Substitutions in a minibinder against a DUF1579 domain-containing protein

The starting design is a 93-residue, three-helix minibinder that rests against its target, a DUF1579 domain-containing protein, mainly through its third helix. All structures and binding outcomes here are computed predictions, not measurements.

Target: MTSAHTTNAQAPSSLTTSFPRVLHAHGPDPERKAKLELYSWLVGQWEIDVTTILEDGRTHAGRGEIHAGWILQGRAIQDVWMIPRLNRRRPDIEQLPGAGNWYGTTLRIYDPNLDAWRILWNDPATNVFTQQTGRARGRDIVQEGPDPGGGSMRWTFAEIEPASFHWTAERSLDHKNWRKQVDIRARRV

Starting design: MSRSSGLSPAAQRRLRRRLEREVEELVDRLDALEQRYRDVPGGEAYLRAIRASKEFLRESALTASVDDLAEDVETHRQYADFFAANLAALARR

In silico complex, binder last:
Amino acid sequence: MTSAHTTNAQAPSSLTTSFPRVLHAHGPDPERKAKLELYSWLVGQWEIDVTTILEDGRTHAGRGEIHAGWILQGRAIQDVWMIPRLNRRRPDIEQLPGAGNWYGTTLRIYDPNLDAWRILWNDPATNVFTQQTGRARGRDIVQEGPDPGGGSMRWTFAEIEPASFHWTAERSLDHKNWRKQVDIRARRV
Amino acid sequence: MSRSSGLSPAAQRRLRRRLEREVEELVDRLDALEQRYRDVPGGEAYLRAIRASKEFLRESALTASVDDLAEDVETHRQYADFFAANLAALARR
Repeated sequence: MTSAHTTNAQAPSSLTTSFPRVLHAHGPDPERKAKLELYSWLVGQWEIDVTTILEDGRTHAGRGEIHAGWILQGRAIQDVWMIPRLNRRRPDIEQLPGAGNWYGTTLRIYDPNLDAWRILWNDPATNVFTQQTGRARGRDIVQEGPDPGGGSMRWTFAEIEPASFHWTAERSLDHKNWRKQVDIRARRV
Repeated sequence: MSRSSGLSPAAQRRLRRRLEREVEELVDRLDALEQRYRDVPGGEAYLRAIRASKEFLRESALTASVDDLAEDVETHRQYADFFAANLAALARR
């Protein structure tokens, strides 16, 4: 009879499991659930319609996808945002900085000392790294932080419903006048 | 969710032919960018990306669904604007 402490052949050791299995979690940590609810609705898969707005007023239409899940025993949320969709990507073009494509990941971690969420976006293909603080604003979520190229950025989730949301990215040089750069409409898959 | 699924077969064929013409125009634009900037110092990565974009667009026009082709045209139009801006900036240096 195998004891539960060591040698149940049906229970893998931490060294024989895979990276996705130690990363992924099925839901929020039940002891922290109330504190972790701000982004819980994002979990799942989404198709997105993207409008990119250039400084000269021209726009580009695009499509993409979002995948989001609980990670680290339900203590954080991670997502991947892709523009264009995964099956329409061309990596050999998309390695140029600033091409307008996205293939990045976000870590979303509640910080009880701030009573806010730390948001880390990383897109290695375009060498983009940003850090923001996320908070509720009514039914919306506002994420703000410095723009690496100067000024400030503000990303907003609005019109949050079980199967849809609106997302915008704005930039400001003076923290008073905000210009929209990206407008996204998402539908859950 | 297919954006063209509500169209009749005839309307889908008309949309595809329109997109194929847009591919031809975009490839011509990319050809012109490549020719104009073929010798610009520092431009080689952009020129390789232009050639890859043309290859992808031609393949997409032959093999992709109407919805995928529409997406590819918009994506690569955005890439073409990016290539043009960066090559022009390099040429001014």

Early in helix 3, the binder's Asp68, Glu71 and Asp72 form salt bridges with a target loop carrying Arg85 and Arg88. Further along, binder Gln78 and Asp81 meet target His60, and Asp81 also pairs with target Arg58. The binder's aromatic Tyr46, Tyr79, Phe82 and Phe83 cover a nonpolar patch between target Ile93 and Ala99. In the binder's N-terminal tail, Met1 touches target Arg187 and Arg3 pairs with target Asp49. Each new design is made from the best so far, called the baseline, and compared with it.

The first design changes binder Met1 to Gln and ranks about the same as the start. Methionine lies against target Arg187, whereas the polar glutamine finds no lasting partner. The original contact therefore seems to be worth little, and the baseline stays as it is.

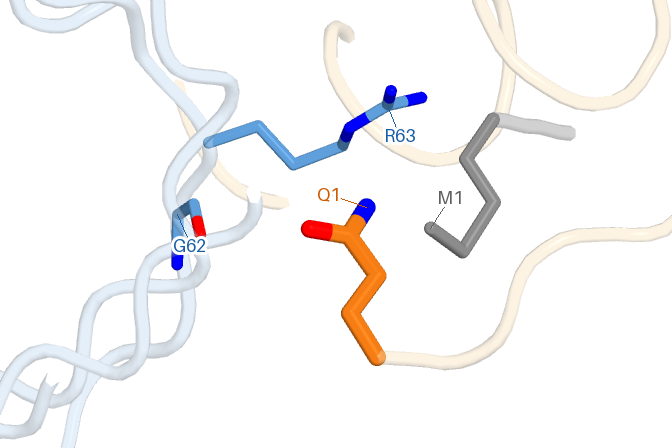
Binder Met1 to Gln, with the old binder laid onto the new pose, the old side chain gray, the new one orange, and target Gly62 and Arg63 blue. In every panel, a dashed line is a polar contact in that particular model; only those that persist from model to model count as bonds in the text.

Changing Gln78 to Glu together with Phe82 to Ala also leaves the ranking level. Glutamate stays against target His60 and adds Gly100. Of the target loop from Leu96 to Ala99 that phenylalanine covers, alanine reaches only Gly98, while binder Asn86 gains a hydrogen bond to the backbone of target Pro97. Gains and losses may cancel, and neither substitution is kept.

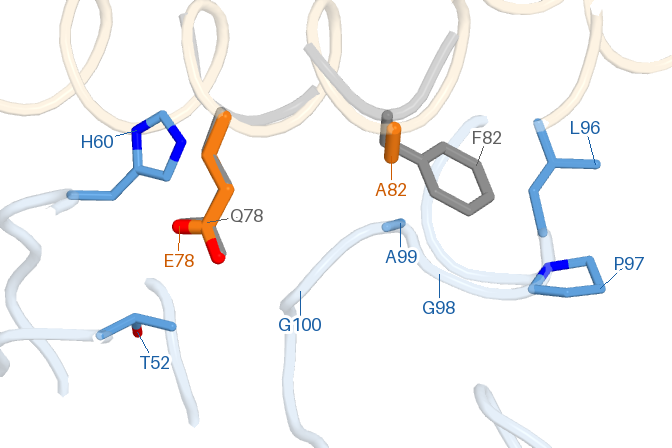
Binder Gln78 to Glu and Phe82 to Ala, with target His60 and Leu96 through Gly100.

With Tyr79 to Leu, the design ranks lower. Tyrosine spans target Ile93 and Ala99, but leucine touches only Ile93, and binder Phe83 loses its own contact with that residue. The shorter, branched side chain probably fills this space less well and has no polar group to compensate. Tyrosine stays.

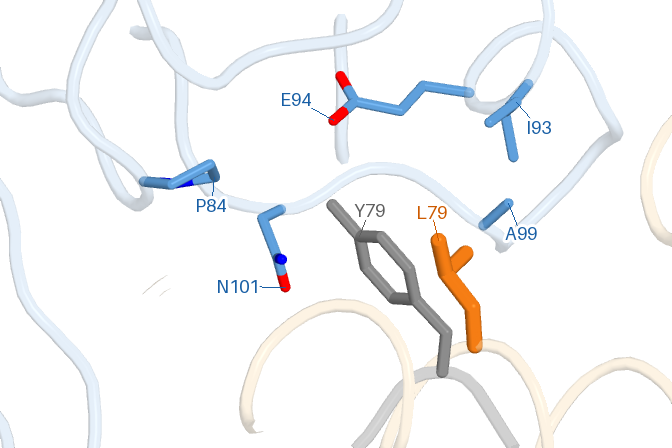
Binder Tyr79 to Leu, near target Ile93, Ala99 and Asn101.

The next design combines Glu74 to Ala with Gln78 to Asn and ranks higher. Binder position 74 only grazes target Ala61 in either form. Asparagine, one methylene shorter than glutamine, keeps the contact with target His60 and adds a hydrogen bond to the backbone of Ala61. An amide well placed against this strand is a plausible cause, although neither substitution is tested alone. Both enter the baseline.

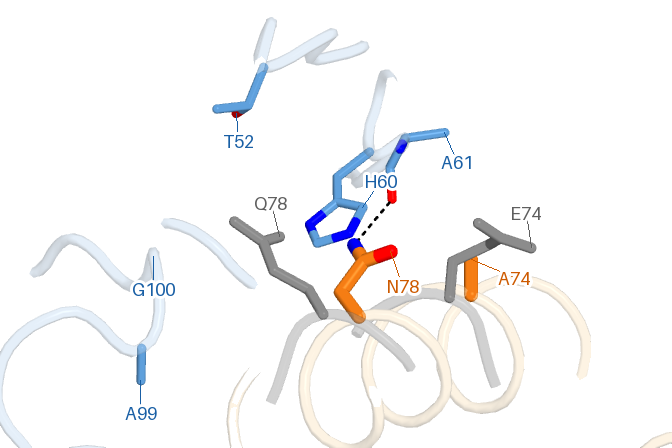
Binder Glu74 to Ala and Gln78 to Asn, beside target His60 and Ala61.

Lengthening Asp72 to Glu makes the design rank far lower. Glutamate keeps the salt bridge to target Arg88 and adds Arg90, and binder Glu71 gains a bridge to target Arg63. However, Glu71 loses its hydrogen bond to the backbone of target Arg85, and binder Ala52 and Phe56 come away from target Ile93 and Arg88, respectively. The extra length may shift a closely fitted region, at a cost that new charge pairs cannot repay. Aspartate is retained.

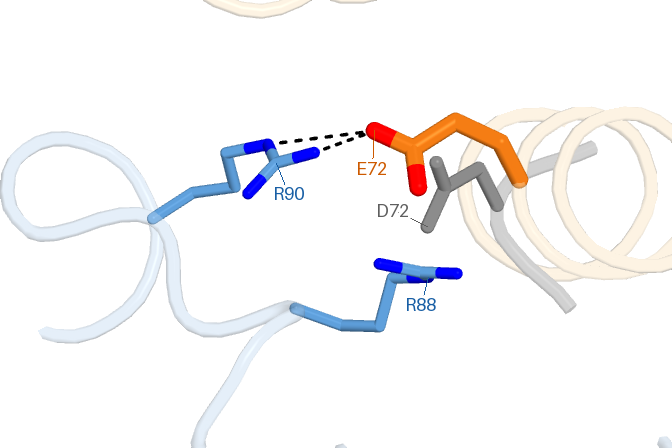
Binder Asp72 to Glu, with target Arg88 and Arg90.

A design carrying Ala52 to Tyr and Asn78 to Tyr ranks lower and is set aside. On helix 2, the small alanine sits against target Ile93, whereas tyrosine lies against Arg90 and Asp92. Binder Tyr78 touches target Thr52, His60 and Gly100 but lacks asparagine's hydrogen bond to Ala61. Each ring trades away a contact made by a smaller residue, and either could be responsible.

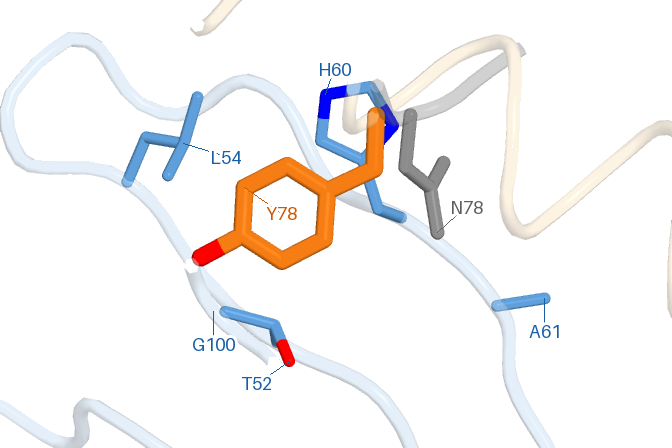
Binder Asn78 to Tyr, among target Thr52, His60, Ala61 and Gly100.

Back in the tail, Met1 to Ile ranks higher. In the baseline, methionine only brushes target Asp49 and Arg63. Isoleucine settles along the target strand at Ala61, Gly62 and Arg63, and its backbone hydrogen-bonds to Arg63, as do the backbones of binder Ser2 and Asp67. The stiffer, branched nonpolar side chain may seat the tail so that its main chain can take part. This design becomes the baseline.

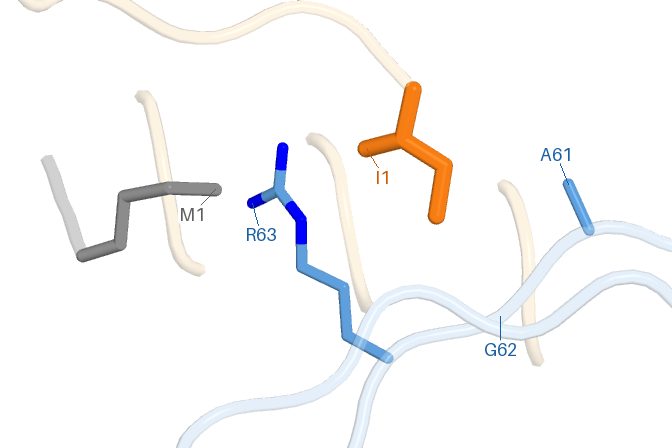
Binder Met1 to Ile, with the old binder laid onto the new pose, beside target Ala61, Gly62 and Arg63.

Phe82 to Leu brings no real change in rank and is not adopted. Leucine keeps target Gly98 and Ala99 but no longer reaches Leu96 or Pro97. Binder Phe83 takes up the Leu96 contact, which may explain the tolerance. Elsewhere, binder Arg3 gains a salt bridge with target Glu47, and target Arg90 exchanges its bridge to binder Glu55 for a hydrogen bond to the backbone of binder Ala52.

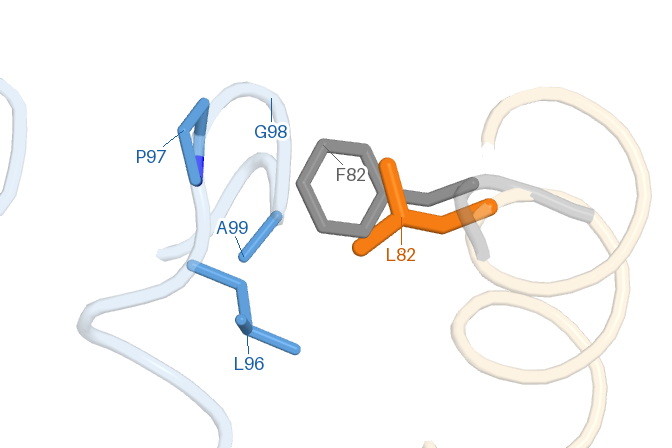
Binder Phe82 to Leu, with target Leu96, Pro97, Gly98 and Ala99.

When Tyr79 to Asn is paired with Asp81 to Glu, the design ranks lower. The local contacts do not show why: Asn79 still touches target Ile93 and adds a hydrogen bond to Asn101, while Glu81 keeps aspartate's links to target Arg58 and His60. Further off, binder Ile1 and Asn78 lose their hydrogen bonds to the target strand, and binder Glu55 its salt bridge. This suggests a shift that new contacts from binder Thr75 and Phe83 do not offset. The pair is dropped.

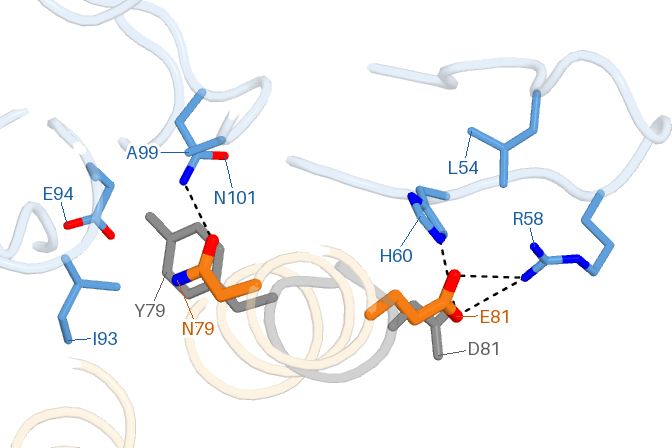
Binder Tyr79 to Asn and Asp81 to Glu, with target Arg58, His60, Ile93 and Asn101.

The ranking holds steady with Phe83 to Tyr. Phenylalanine rests on target Ile93, while the more polar tyrosine only skims Leu96, and the bridge from binder Glu55 to target Arg90 disappears. Neither lost contact seems essential. The baseline keeps phenylalanine.

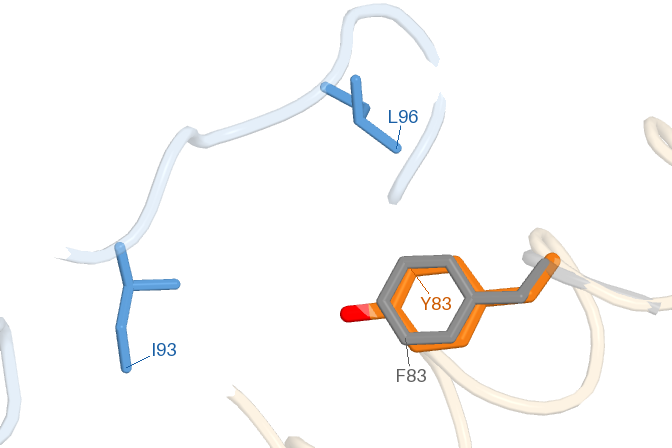
Binder Phe83 to Tyr, near target Ile93 and Leu96.

Together, Glu25 to Arg and Ala45 to Pro rank level with the baseline and are not carried forward. Position 25, on helix 1, has no persistent target contact with either charge, and position 45, on helix 2, only grazes target Leu96 as either residue. Both are probably too peripheral to matter. Binder Glu55 again loses its salt bridge without evident cost.

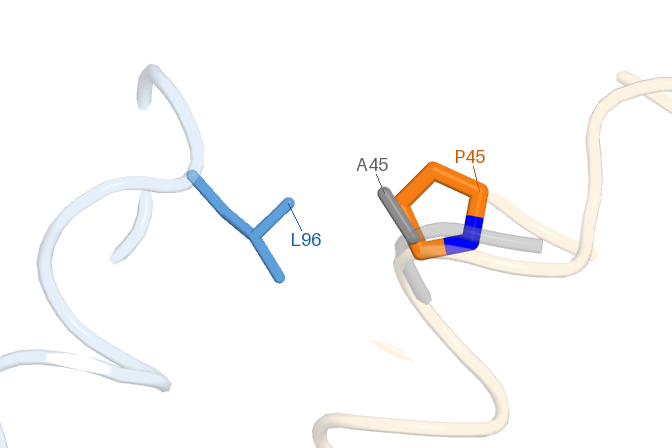
Binder Ala45 to Pro, with target Leu96.

Pairing Asp31 to Glu with the same Ala45 to Pro likewise leaves the rank, and the baseline, unchanged. Neither acid at position 31 on helix 1 engages the target, and proline remains at the fringe of target Leu96. Binder Arg3 no longer sits near the like charge of target Arg187, but that brings no apparent benefit.

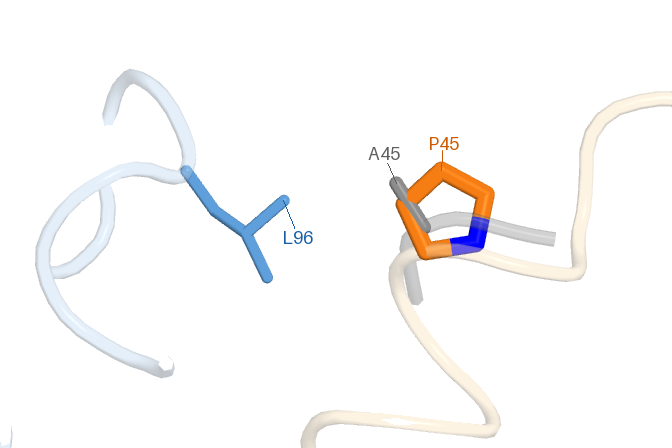
Binder Ala45 to Pro in this design, beside target Leu96.

With Tyr46 to Leu and Glu71 to Lys, the design ranks far lower. In the baseline, Tyr46 touches target Leu96, while Glu71 lies among target Arg63, Arg85 and Arg88, with a salt bridge to Arg85 and a hydrogen bond to its backbone. The variant cannot be placed reliably on the target, so its contacts are unknown. Repulsion between lysine and the arginines is a likely cause, though losing the tyrosine may contribute. Both substitutions are discarded.

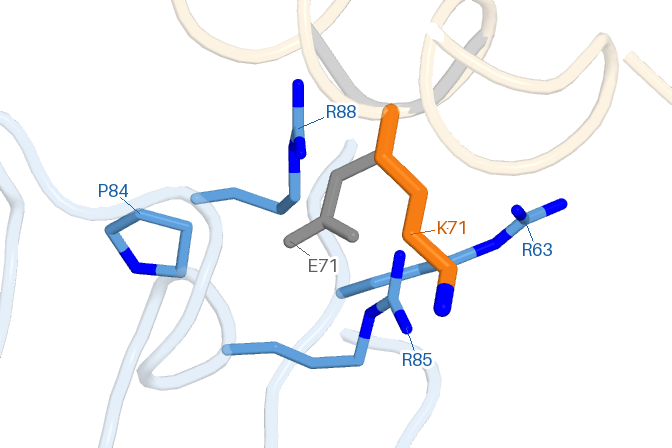
Binder Glu71 to Lys, with the variant laid onto the earlier design's pose, among target Arg63, Pro84, Arg85 and Arg88.

On its own, Tyr79 to Asn ranks about the same as the baseline and is not kept. It exchanges contact with target Ile93 for a hydrogen bond to Asn101. Binder Thr75 gains target Pro84, while binder Phe82 loses target Leu96 and Glu55 loses its bridge. The new hydrogen bond may make up for the ring in a way leucine cannot. The earlier drop with Asn79 and Glu81 thus seems to come from Glu81 or from the combination.

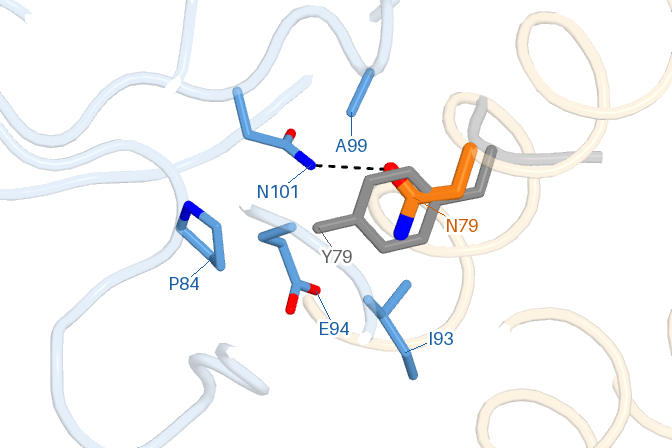
Binder Tyr79 to Asn, with target Pro84, Ile93 and Asn101.

Ala85 to Glu makes no appreciable difference to the rank. Alanine has no stable partner, and glutamate reaches target Arg58 to form a salt bridge. That arginine already pairs with binder Asp81, and surface charge pairs compete with water, so another acid may add little. Alanine stays.

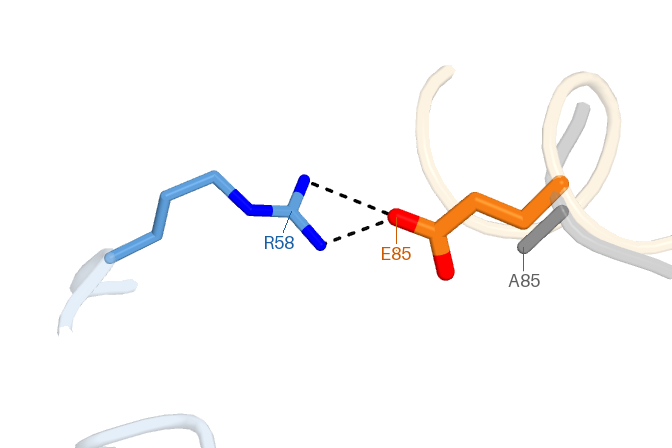
Binder Ala85 to Glu, with target Arg58.

Returning Ile1 to Met while changing Arg77 to Ala gives a design that ranks lower. Methionine keeps none of isoleucine's contacts along target Ala61 to Arg63, although binder Thr75 gains target Pro84. Binder position 77 makes no lasting contact in either form. Given the earlier result for isoleucine alone, the tail is the likelier cause, and the baseline stands.

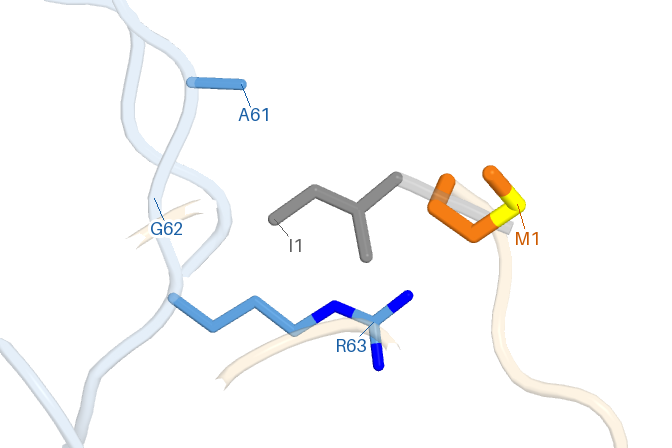
Binder Ile1 to Met, beside target Ala61, Gly62 and Arg63.

Enlarging Phe83 to Trp ranks on a par with the baseline. Both rings rest on target Ile93. Binder Arg3, Thr75 and Tyr79 gain contacts with target Glu47, Pro84 and Glu94, respectively, while binder Ile1 loses its backbone hydrogen bond, Glu55 its salt bridge and Phe56 its contact with target Arg88. These changes appear to balance, and tryptophan is not adopted.

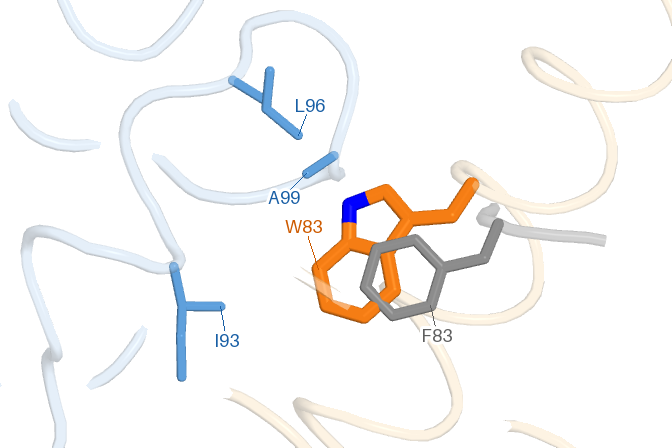
Binder Phe83 to Trp, with target Ile93, Leu96 and Ala99.

The best design overall carries Met1 to Ile, Glu74 to Ala and Gln78 to Asn. It ranks far higher than the start, and its interface is predicted with confidence.

Final design: ISRSSGLSPAAQRRLRRRLEREVEELVDRLDALEQRYRDVPGGEAYLRAIRASKEFLRESALTASVDDLAEDVATHRNYADFFAANLAALARR

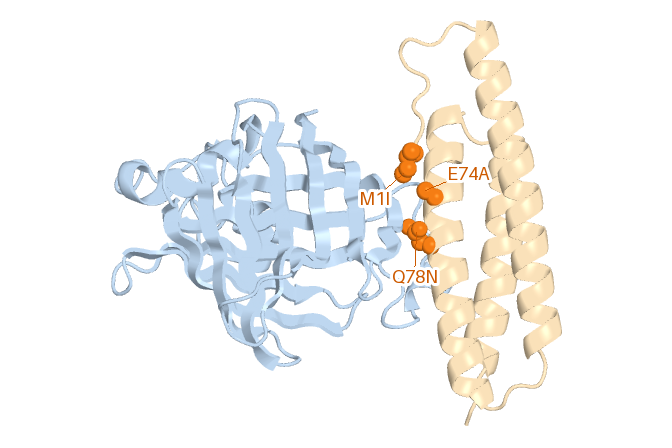
The final complex, with the target pale blue, the binder pale orange, and binder Ile1, Ala74 and Asn78 as orange spheres.

The predictions favor a binder that meets target Arg85 and Arg88 with closely fitted acids: Asp68, Glu71 and the short Asp72. Along the target strand from Arg58 to Arg63, they favor a branched nonpolar Ile1, a short amide at Asn78 (tested together with Ala74), and probably aspartate at 81. The target patch from Ile93 to Ala99 is covered by binder Tyr46, Ala49, Ala52, Tyr79, Phe82 and Phe83, with some latitude: 79 accepts asparagine, 82 leucine and 83 other aromatics.

They disfavor glutamate at binder position 72 and leucine at 79 and, on evidence from paired substitutions, a positive charge at 71 and bulky rings at 52 and 78. The peripheral substitutions and extra salt bridges tried here bring no predicted gain. Both improvements instead coincide with new hydrogen bonds at the target strand that involve backbone atoms.